Side chain choices for a minibinder against a rice GT92 domain

The target is the GT92 domain of glycosyltransferase family 92 protein Os08g0121900 from Oryza sativa subsp. japonica, and its site poses a mixed chemical problem. A loop rich in tryptophan, proline and methionine lies among polar groups and charges of both signs, so a binder must cover nonpolar surface while accommodating its polar surroundings. All structures and effects described here come from a structure prediction model, and real binding may differ.

Target sequence: HSMCVCTMLRNQARFLREWIIYHSRIGVQRWFIYDNNSDDGIEEVLNTMDSSRYNVTRYLWPWMKSQEAGFAHCALRARESCEWVGFIDIDEFLHFPGNQTLQDVLRNYSVKPRIGELRTACHSFGPSGRTKIPKKGVTTGYTCRLAAPERHKSIVRPDALNPSLINVVHHFHLKEGMKYVNIGQGMMLINHYKYQVWEVFKDKFSGRVATY

Starting design, a helical minibinder of 88 residues: MEFSFDFLKVMLKVFDKQYVKNYGGKISLERLLAEFEESEKNPEEFRVIAKVLISNSREMLKEDPEFKKDLEKEAREAGLEEDLKSFL

Folding the sequences together gives this model.
Amino acid sequence: HSMCVCTMLRNQARFLREWIIYHSRIGVQRWFIYDNNSDDGIEEVLNTMDSSRYNVTRYLWPWMKSQEAGFAHCALRARESCEWVGFIDIDEFLHFPGNQTLQDVLRNYSVKPRIGELRTACHSFGPSGRTKIPKKGVTTGYTCRLAAPERHKSIVRPDALNPSLINVVHHFHLKEGMKYVNIGQGMMLINHYKYQVWEVFKDKFSGRVATY
Amino acid sequence: MEFSFDFLKVMLKVFDKQYVKNYGGKISLERLLAEFEESEKNPEEFRVIAKVLISNSREMLKEDPEFKKDLEKEAREAGLEEDLKSFL
Repeated sequence: HSMCVCTMLRNQARFLREWIIYHSRIGVQRWFIYDNNSDDGIEEVLNTMDSSRYNVTRYLWPWMKSQEAGFAHCALRARESCEWVGFIDIDEFLHFPGNQTLQDVLRNYSVKPRIGELRTACHSFGPSGRTKIPKKGVTTGYTCRLAAPERHKSIVRPDALNPSLINVVHHFHLKEGMKYVNIGQGMMLINHYKYQVWEVFKDKFSGRVATY
Repeated sequence: MEFSFDFLKVMLKVFDKQYVKNYGGKISLERLLAEFEESEKNPEEFRVIAKVLISNSREMLKEDPEFKKDLEKEAREAGLEEDLKSFL
């Protein structure tokens, strides 16, 4: 697969179906779901998704303060089948403002083997329509973000990450000789929707998804 | 210092019991054990999971006296006193 995603969540089952379908339409091919002991019917939701169309793996991950460990585990699992893996939250959506697709963006970097991380700007939407940067530290241990102060999100080659860096809180640490790039926001960015805004977006998105 | 696989399984069982008591949710111990045993087949994955289990258990040891009591009981009943002494 050219593009996979990892996410960690607890009790977010009601958003999961639309999030998977949205990202499938833009070219994501596999999902690794780190379930922090949800009790909201997540397994039933995933069982309703056609496994011939959606390659979803759920891991039971009850560990507290373990975002880095979960992403390290995900990177190790992703090495089997993924060229690129994105670490994005259940309320975050890849967006392409120009005419390029996810595949076009990835193709530009797949031919550059020393580029191991694509850093993607995150653009928050609040209830007033104002852009907000997600606050670090308000998430418990259930959502994992690798962020500089500007809160970018990372798409990485699974083999470019150093899995021994479980206790490093603030960055992906790349293997020696690997480099990162910042992707221009005109090419690709992440839209972060708070719950209230998500309900409006979901209604609009669900109408479009129903025609496919 | 590594602990034996049997001691890590005891630790996982006691972690599950205290997690349910403290947070009200139920972890599926059967599924946790199955995933833990599967990860042993891949040393890098096992190391990640074992490390996070040990780290979470040390936090519980500091903050929950019942965790220590239960771990001591289960490890002694399983004959794992050497690992228990090393962990404590």

Mutations always refer to the binder, and target residues are identified as such.

Variant 1 makes E35Q, E63S and K68R in the starting design. Binder E35, in helix 2, hydrogen bonds to the backbone of target L60, while binder E63 and K68, in helices 3 and 4, have no lasting target contact. As far as predicted binding goes, the combination is beneficial. Q35 keeps the hydrogen bond and also lies against target Y59 and L60, while S63 and R68 stay off the interface. A neutral amide may settle against this strand more easily than a carboxylate, though its contribution is not isolated. All three mutations enter the working design.

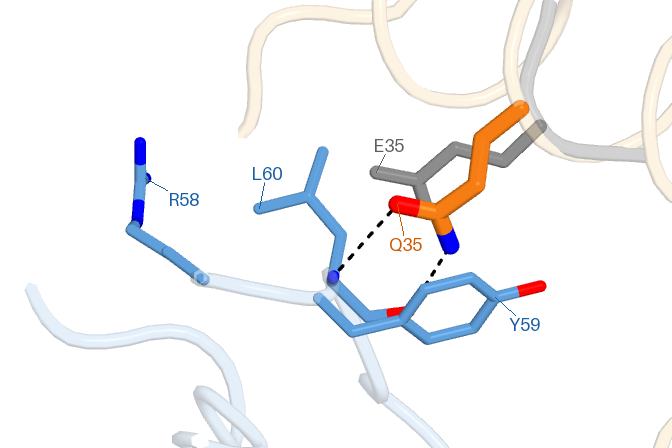
E35Q beside target R58, Y59 and L60, with the old side chain gray, the new one orange and target residues blue. These views use one predicted model apiece and draw its polar contacts as dashes; some don't hold up in repeat predictions, and the text doesn't count them.

Variant 2 pairs Q35E with I49L. Binder Q35 rests on the target strand, and I49, in helix 3, touches target Y59, W61 and H73. The predicted verdict is an impaired binder. E35 trades its strand contacts for a salt bridge to target R77, and L49 loses target Y59. Loosening both positions from the strand at once may be the cost. Neither mutation is kept.

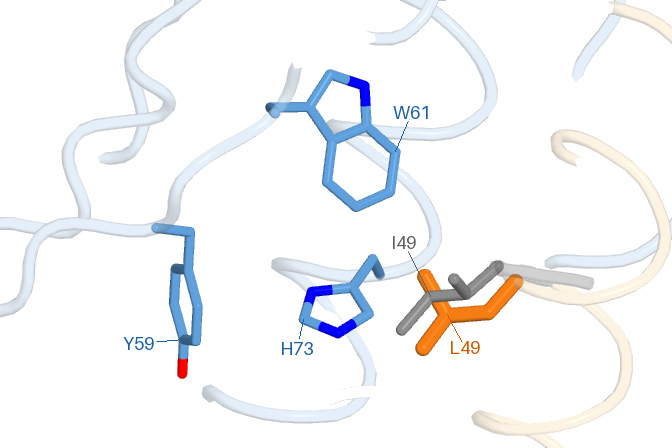
I49L with target Y59, W61 and H73.

Variant 3 combines G25A and I49Q. Binder G25, in the loop after helix 1, grazes target R10, N37 and D39, while I49 sits among the target's aromatic rings. The bottom line is poorer predicted binding. A25 has no persistent contact, and Q49 hydrogen bonds to target H73 but loses target Y59. Burying an amide may cost more than that bond returns, or alanine may restrict the loop. The pair is dropped.

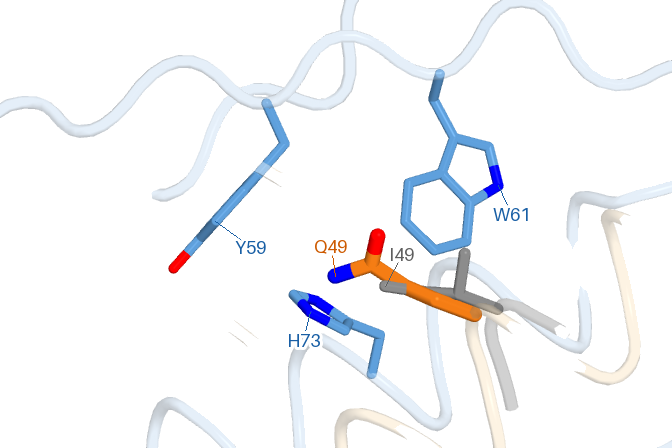
I49Q with target Y59, W61 and H73.

Variant 4 carries K26H and V48W. Binder loop residue K26 touches target D39 and hydrogen bonds through its backbone to target N37, and V48, in helix 3, meets target A69, H73 and I166. Predicted affinity stays level with the working design. H26 preserves the lysine's contacts, and W48 lies against target A69, A72 and P163. There seems to be room for a large ring, but it only exchanges some neighbors for others. The working design stands.

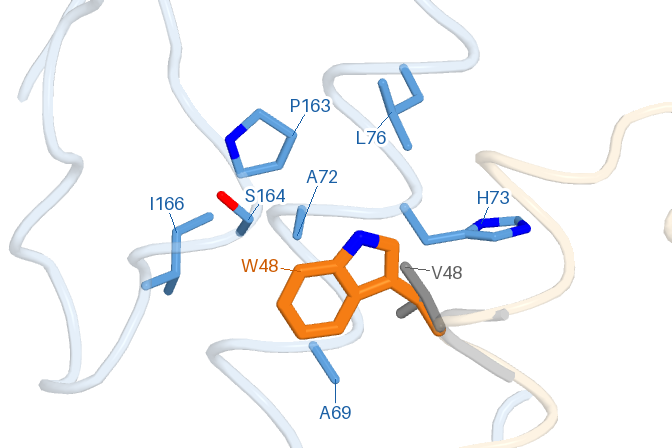
V48W among target A69, A72, H73, P163 and I166.

Variant 5 introduces F15V and L32M. Binder F15, in helix 1, covers target W63 and M64, and L32, in helix 2, contacts target L60 and P62. Judged against the working design, the pair confers diminished binding in the model. M32 keeps the leucine's partners and adds target W63, but V15 scarcely reaches that tryptophan. Lost aromatic coverage is a plausible cause, although the mutations are not separated. Both are set aside.

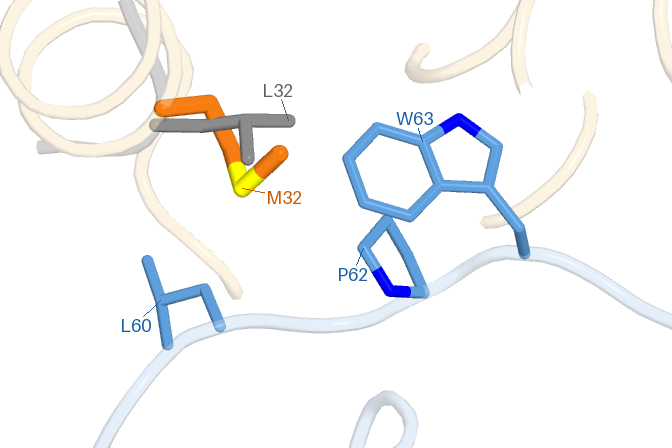
L32M with target L60, P62 and W63.

Variant 6 makes E45S and L53Y in helix 3. Binder E45 lies along target L76 and R77, and L53 touches target W63. For target binding, the change is predicted to be severely detrimental. S45 only brushes the target helix, while Y53 remains on the tryptophan. Serine may be too short to cover the helix, and tyrosine may crowd a space that suits leucine. Either could account for the large drop, and neither is retained.

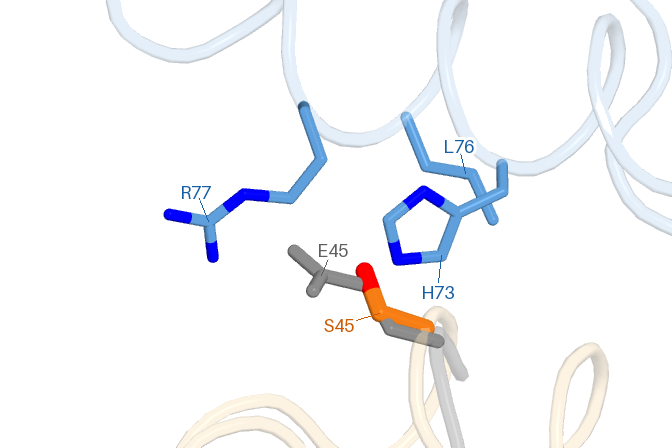
E45S with target H73, L76 and R77.

Variant 7 is F15Y alone, at the ring that covers target W63 and M64. The computed verdict is an equivalent binder. Y15 stays on target W63 and hydrogen bonds to the backbone of target P62, while binder G24 and K26 lose their backbone bonds to target N37. The gain and the losses may offset each other. F15 remains.

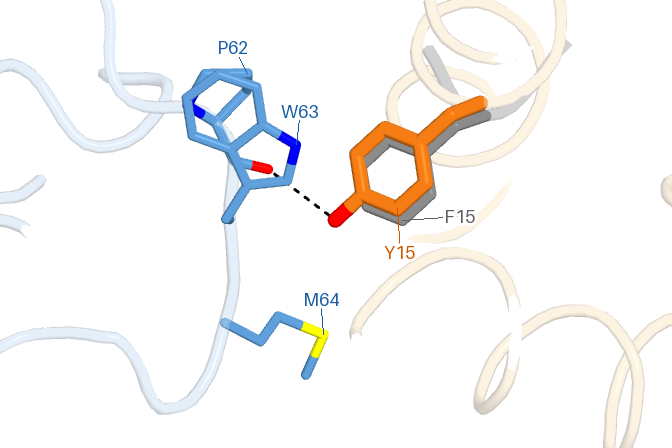
F15Y with target P62, W63 and M64.

Variant 8 combines K26R, I27V and E45K. In the binder loop, K26 contacts target N37 and D39, and I27 contacts target N37 and P62. Binder E45 lies on target L76 and R77. On balance, predicted binding is unaffected. R26 keeps target D39, V27 keeps target N37, and K45 holds the glutamate's contacts while adding a salt bridge to target E80. Tolerance of this charge reversal suggests that reach matters more than sign at position 45. Nothing is carried forward.

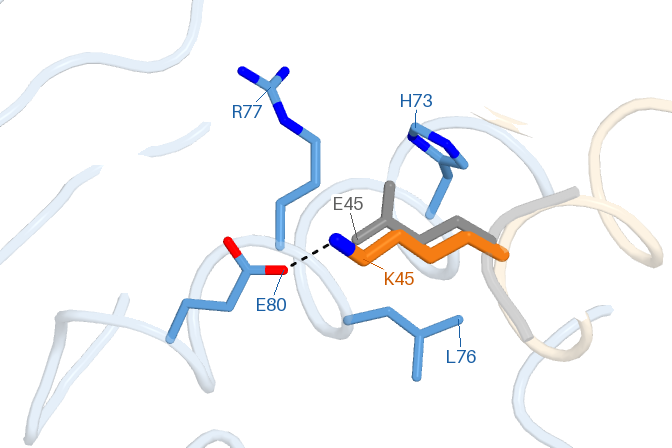
E45K with target H73, L76, R77 and E80.

Variant 9 carries G24H, K26Y and I49L. The backbones of binder G24 and K26 hydrogen bond to target N37, and I49 touches target Y59, W61 and H73. Expected affinity stays level with the working design. H24 skims target R208, Y26 keeps its backbone bond, and L49 meets target W61 and W63. The loop appears adaptable, and leucine can serve at position 49 in this company. The working design is unchanged.

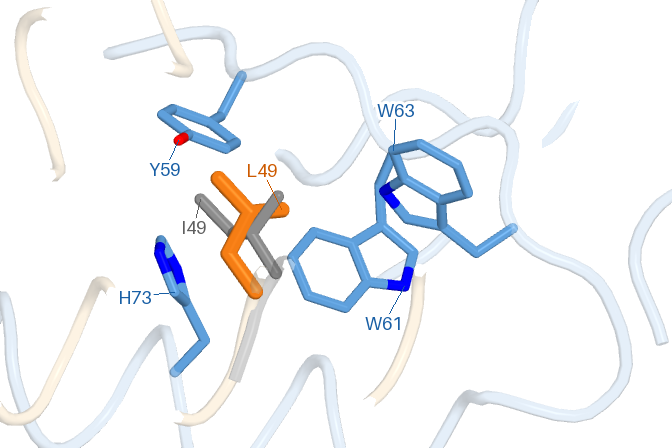
I49L with target Y59, W61, W63 and H73.

Variant 10 is S28D, at a binder loop position that lightly touches target L60. Compared with the working design, it confers slightly improved predicted binding. D28 makes the same marginal contact, and some contacts elsewhere are lost, so the interface does not explain the gain. S28D joins the working design.

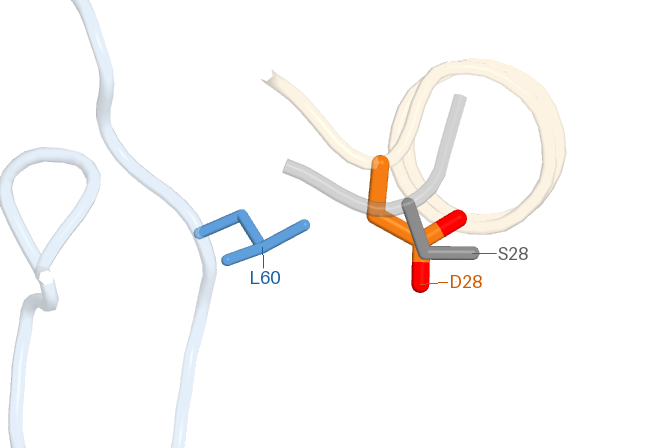
S28D beside target L60.

Variant 11 pairs F15Y with Y23F in helix 1. Binder F15 covers target W63 and M64, and Y23 also rests on that methionine. As far as modelled binding goes, the pair is neutral. Y15 retains target W63, while F23 retains target M64 and forms a backbone hydrogen bond to target R10. The rings probably matter more than the hydroxyls at these positions. Neither mutation is adopted.

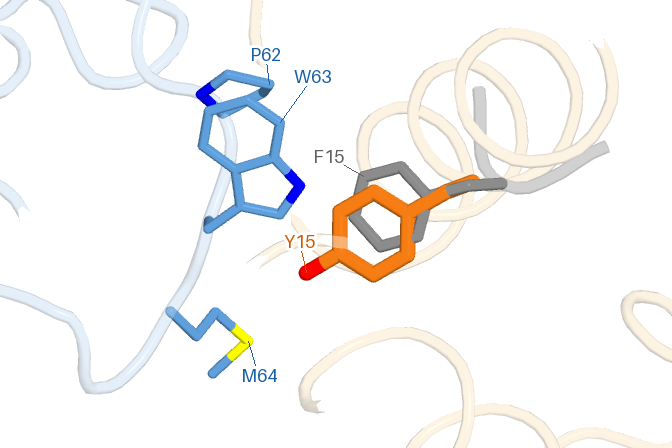
F15Y beside target P62, W63 and M64.

Variant 12 makes D28A and V52I. Binder D28 grazes target L60, and V52, in helix 3, sits against target W63 and S66. The model's verdict is an impaired binder. A28 remains marginal, and I52 extends to target A69, while binder Y23 loses target M64 and binder I27 loses target P62. The extra bulk may shift the binder on the target loop, and removing the aspartate may surrender its small benefit. D28 and V52 stay.

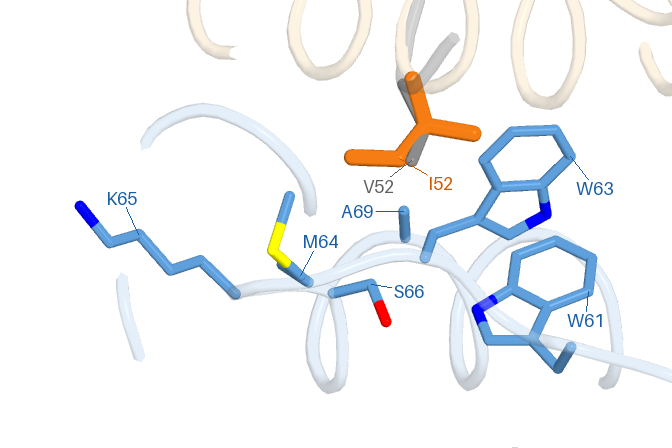
V52I among target W61, W63, M64, S66 and A69.

Variant 13 combines L12I and R31E. Binder L12, in helix 1, touches target W63. R31, in helix 2, lies on target L60 and forms a salt bridge with target E43, close to the like charge of target R58. The net result is slightly improved predicted binding. I12 largely withdraws from the tryptophan, which binder L32 now reaches. E31 pairs with target R58 but sits near target E43, so both attraction and repulsion persist. Either repacking or the exchange of partners could contribute. Both mutations enter the working design.

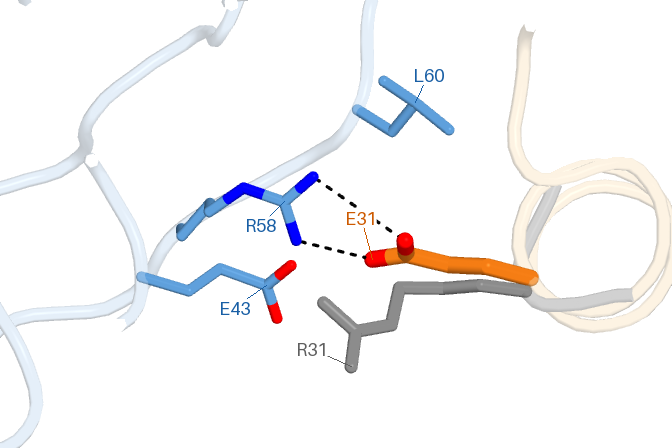
R31E with target E43, R58 and L60.

Variant 14 is the lone reversion E31R, at the glutamate paired with target R58. Computed affinity stays level with the working design. R31 regains the salt bridge to target E43 and hydrogen bonds to the backbone of target R58, while again approaching its positive charge. Either sign apparently finds a partner here, which tentatively points to L12I for the preceding small gain. E31 is retained.

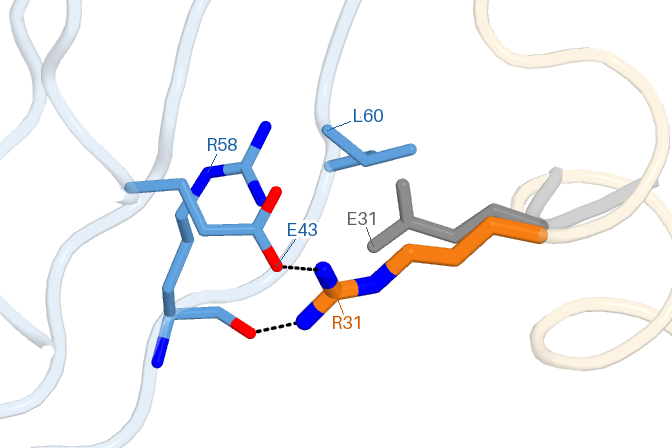
E31R with target E43, R58 and L60.

Variant 15 introduces F15L and K26L. In the working design, F15 rests on target W63 and K26 only skims target N37. Against that design, the pair confers slightly diminished predicted binding. L15 still touches the tryptophan and L26 meets target D39, but binder E31 loses its salt bridge to target R58. Leucine may match the indole less well than an aromatic ring does, though K26L could share the cost. Both are dropped.

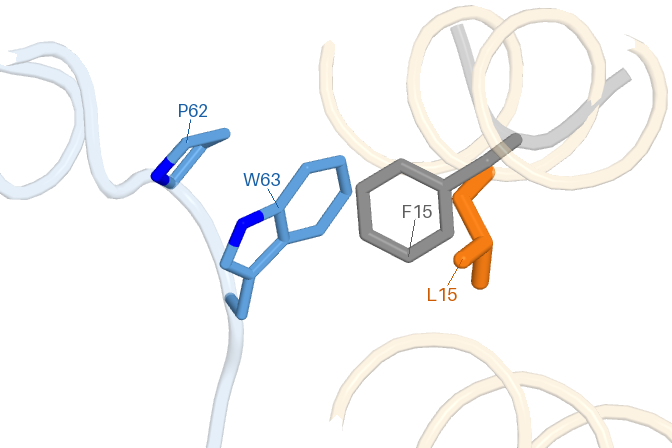
F15L with target P62 and W63.

Variant 16 carries F15Y, E31R and Q35E. Binder F15 touches target W63, E31 pairs with target R58, and Q35 lies on target Y59 and L60. For predicted binding, the set is neutral. Y15 hydrogen bonds to the backbone of target P62, R31 pairs with target E43, and E35 preserves the glutamine's strand contacts, including the backbone bond. Glutamate thus seems acceptable at position 35 when it stays seated on the strand, although the other mutations may compensate. None is kept.

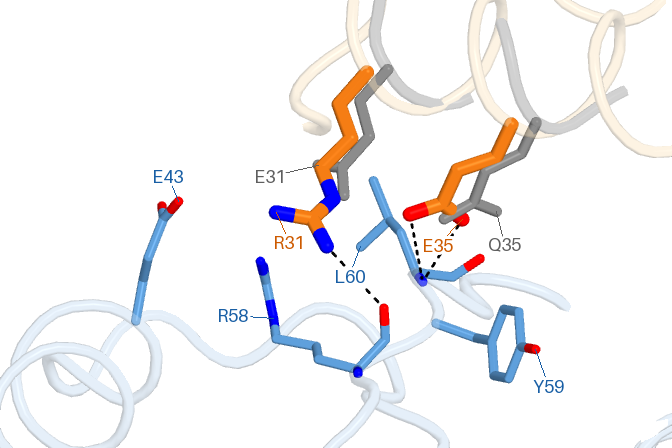
Q35E and E31R with target E43, R58, Y59 and L60.

The best design overall is variant 13, which differs from the start by L12I, S28D, R31E, E35Q, E63S and K68R. It is predicted to bind far better than the starting design, and its interface is modelled with confidence.

Final sequence: MEFSFDFLKVMIKVFDKQYVKNYGGKIDLEELLAQFEESEKNPEEFRVIAKVLISNSREMLKSDPEFRKDLEKEAREAGLEEDLKSFL

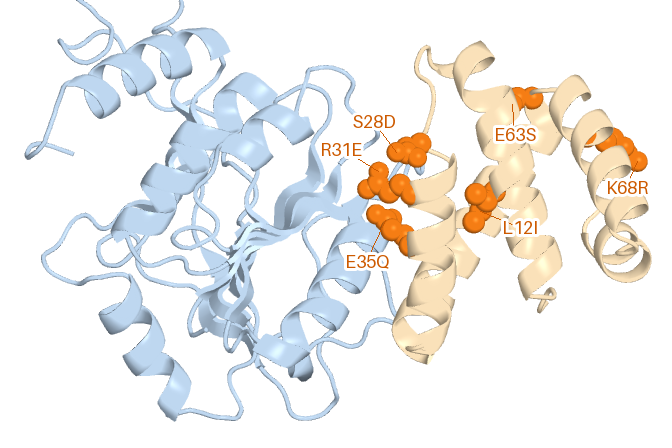
The whole final complex, with the target pale blue, the binder pale orange and side chains that differ from the start as orange spheres.

The predictions favor a binder that surrounds target W63 with nonpolar side chains, here F15, L32, V52 and L53. Position 15 suits phenylalanine or tyrosine, and either ring serves at position 23 over target M64. Position 49 suits a branched hydrophobic residue against target W61 and H73, with isoleucine more dependable than leucine. Position 35 favors a side chain that lies along target Y59 and L60 and hydrogen bonds to the backbone, as glutamine does. Binder Y19, E44 and N56 add polar links to target R10, R79 and the M64 backbone respectively, but are never varied.

Charge is more negotiable. Long side chains of either sign are tolerated at binder positions 31 and 45, and aspartate is slightly favored at 28. The predictions argue against an aliphatic residue at 15, a polar one at 49, extra bulk at 52, and above all a short residue at 45 combined with a large aromatic at 53. Each of these cautions rests on mutations made in pairs, so the individual costs remain inferences.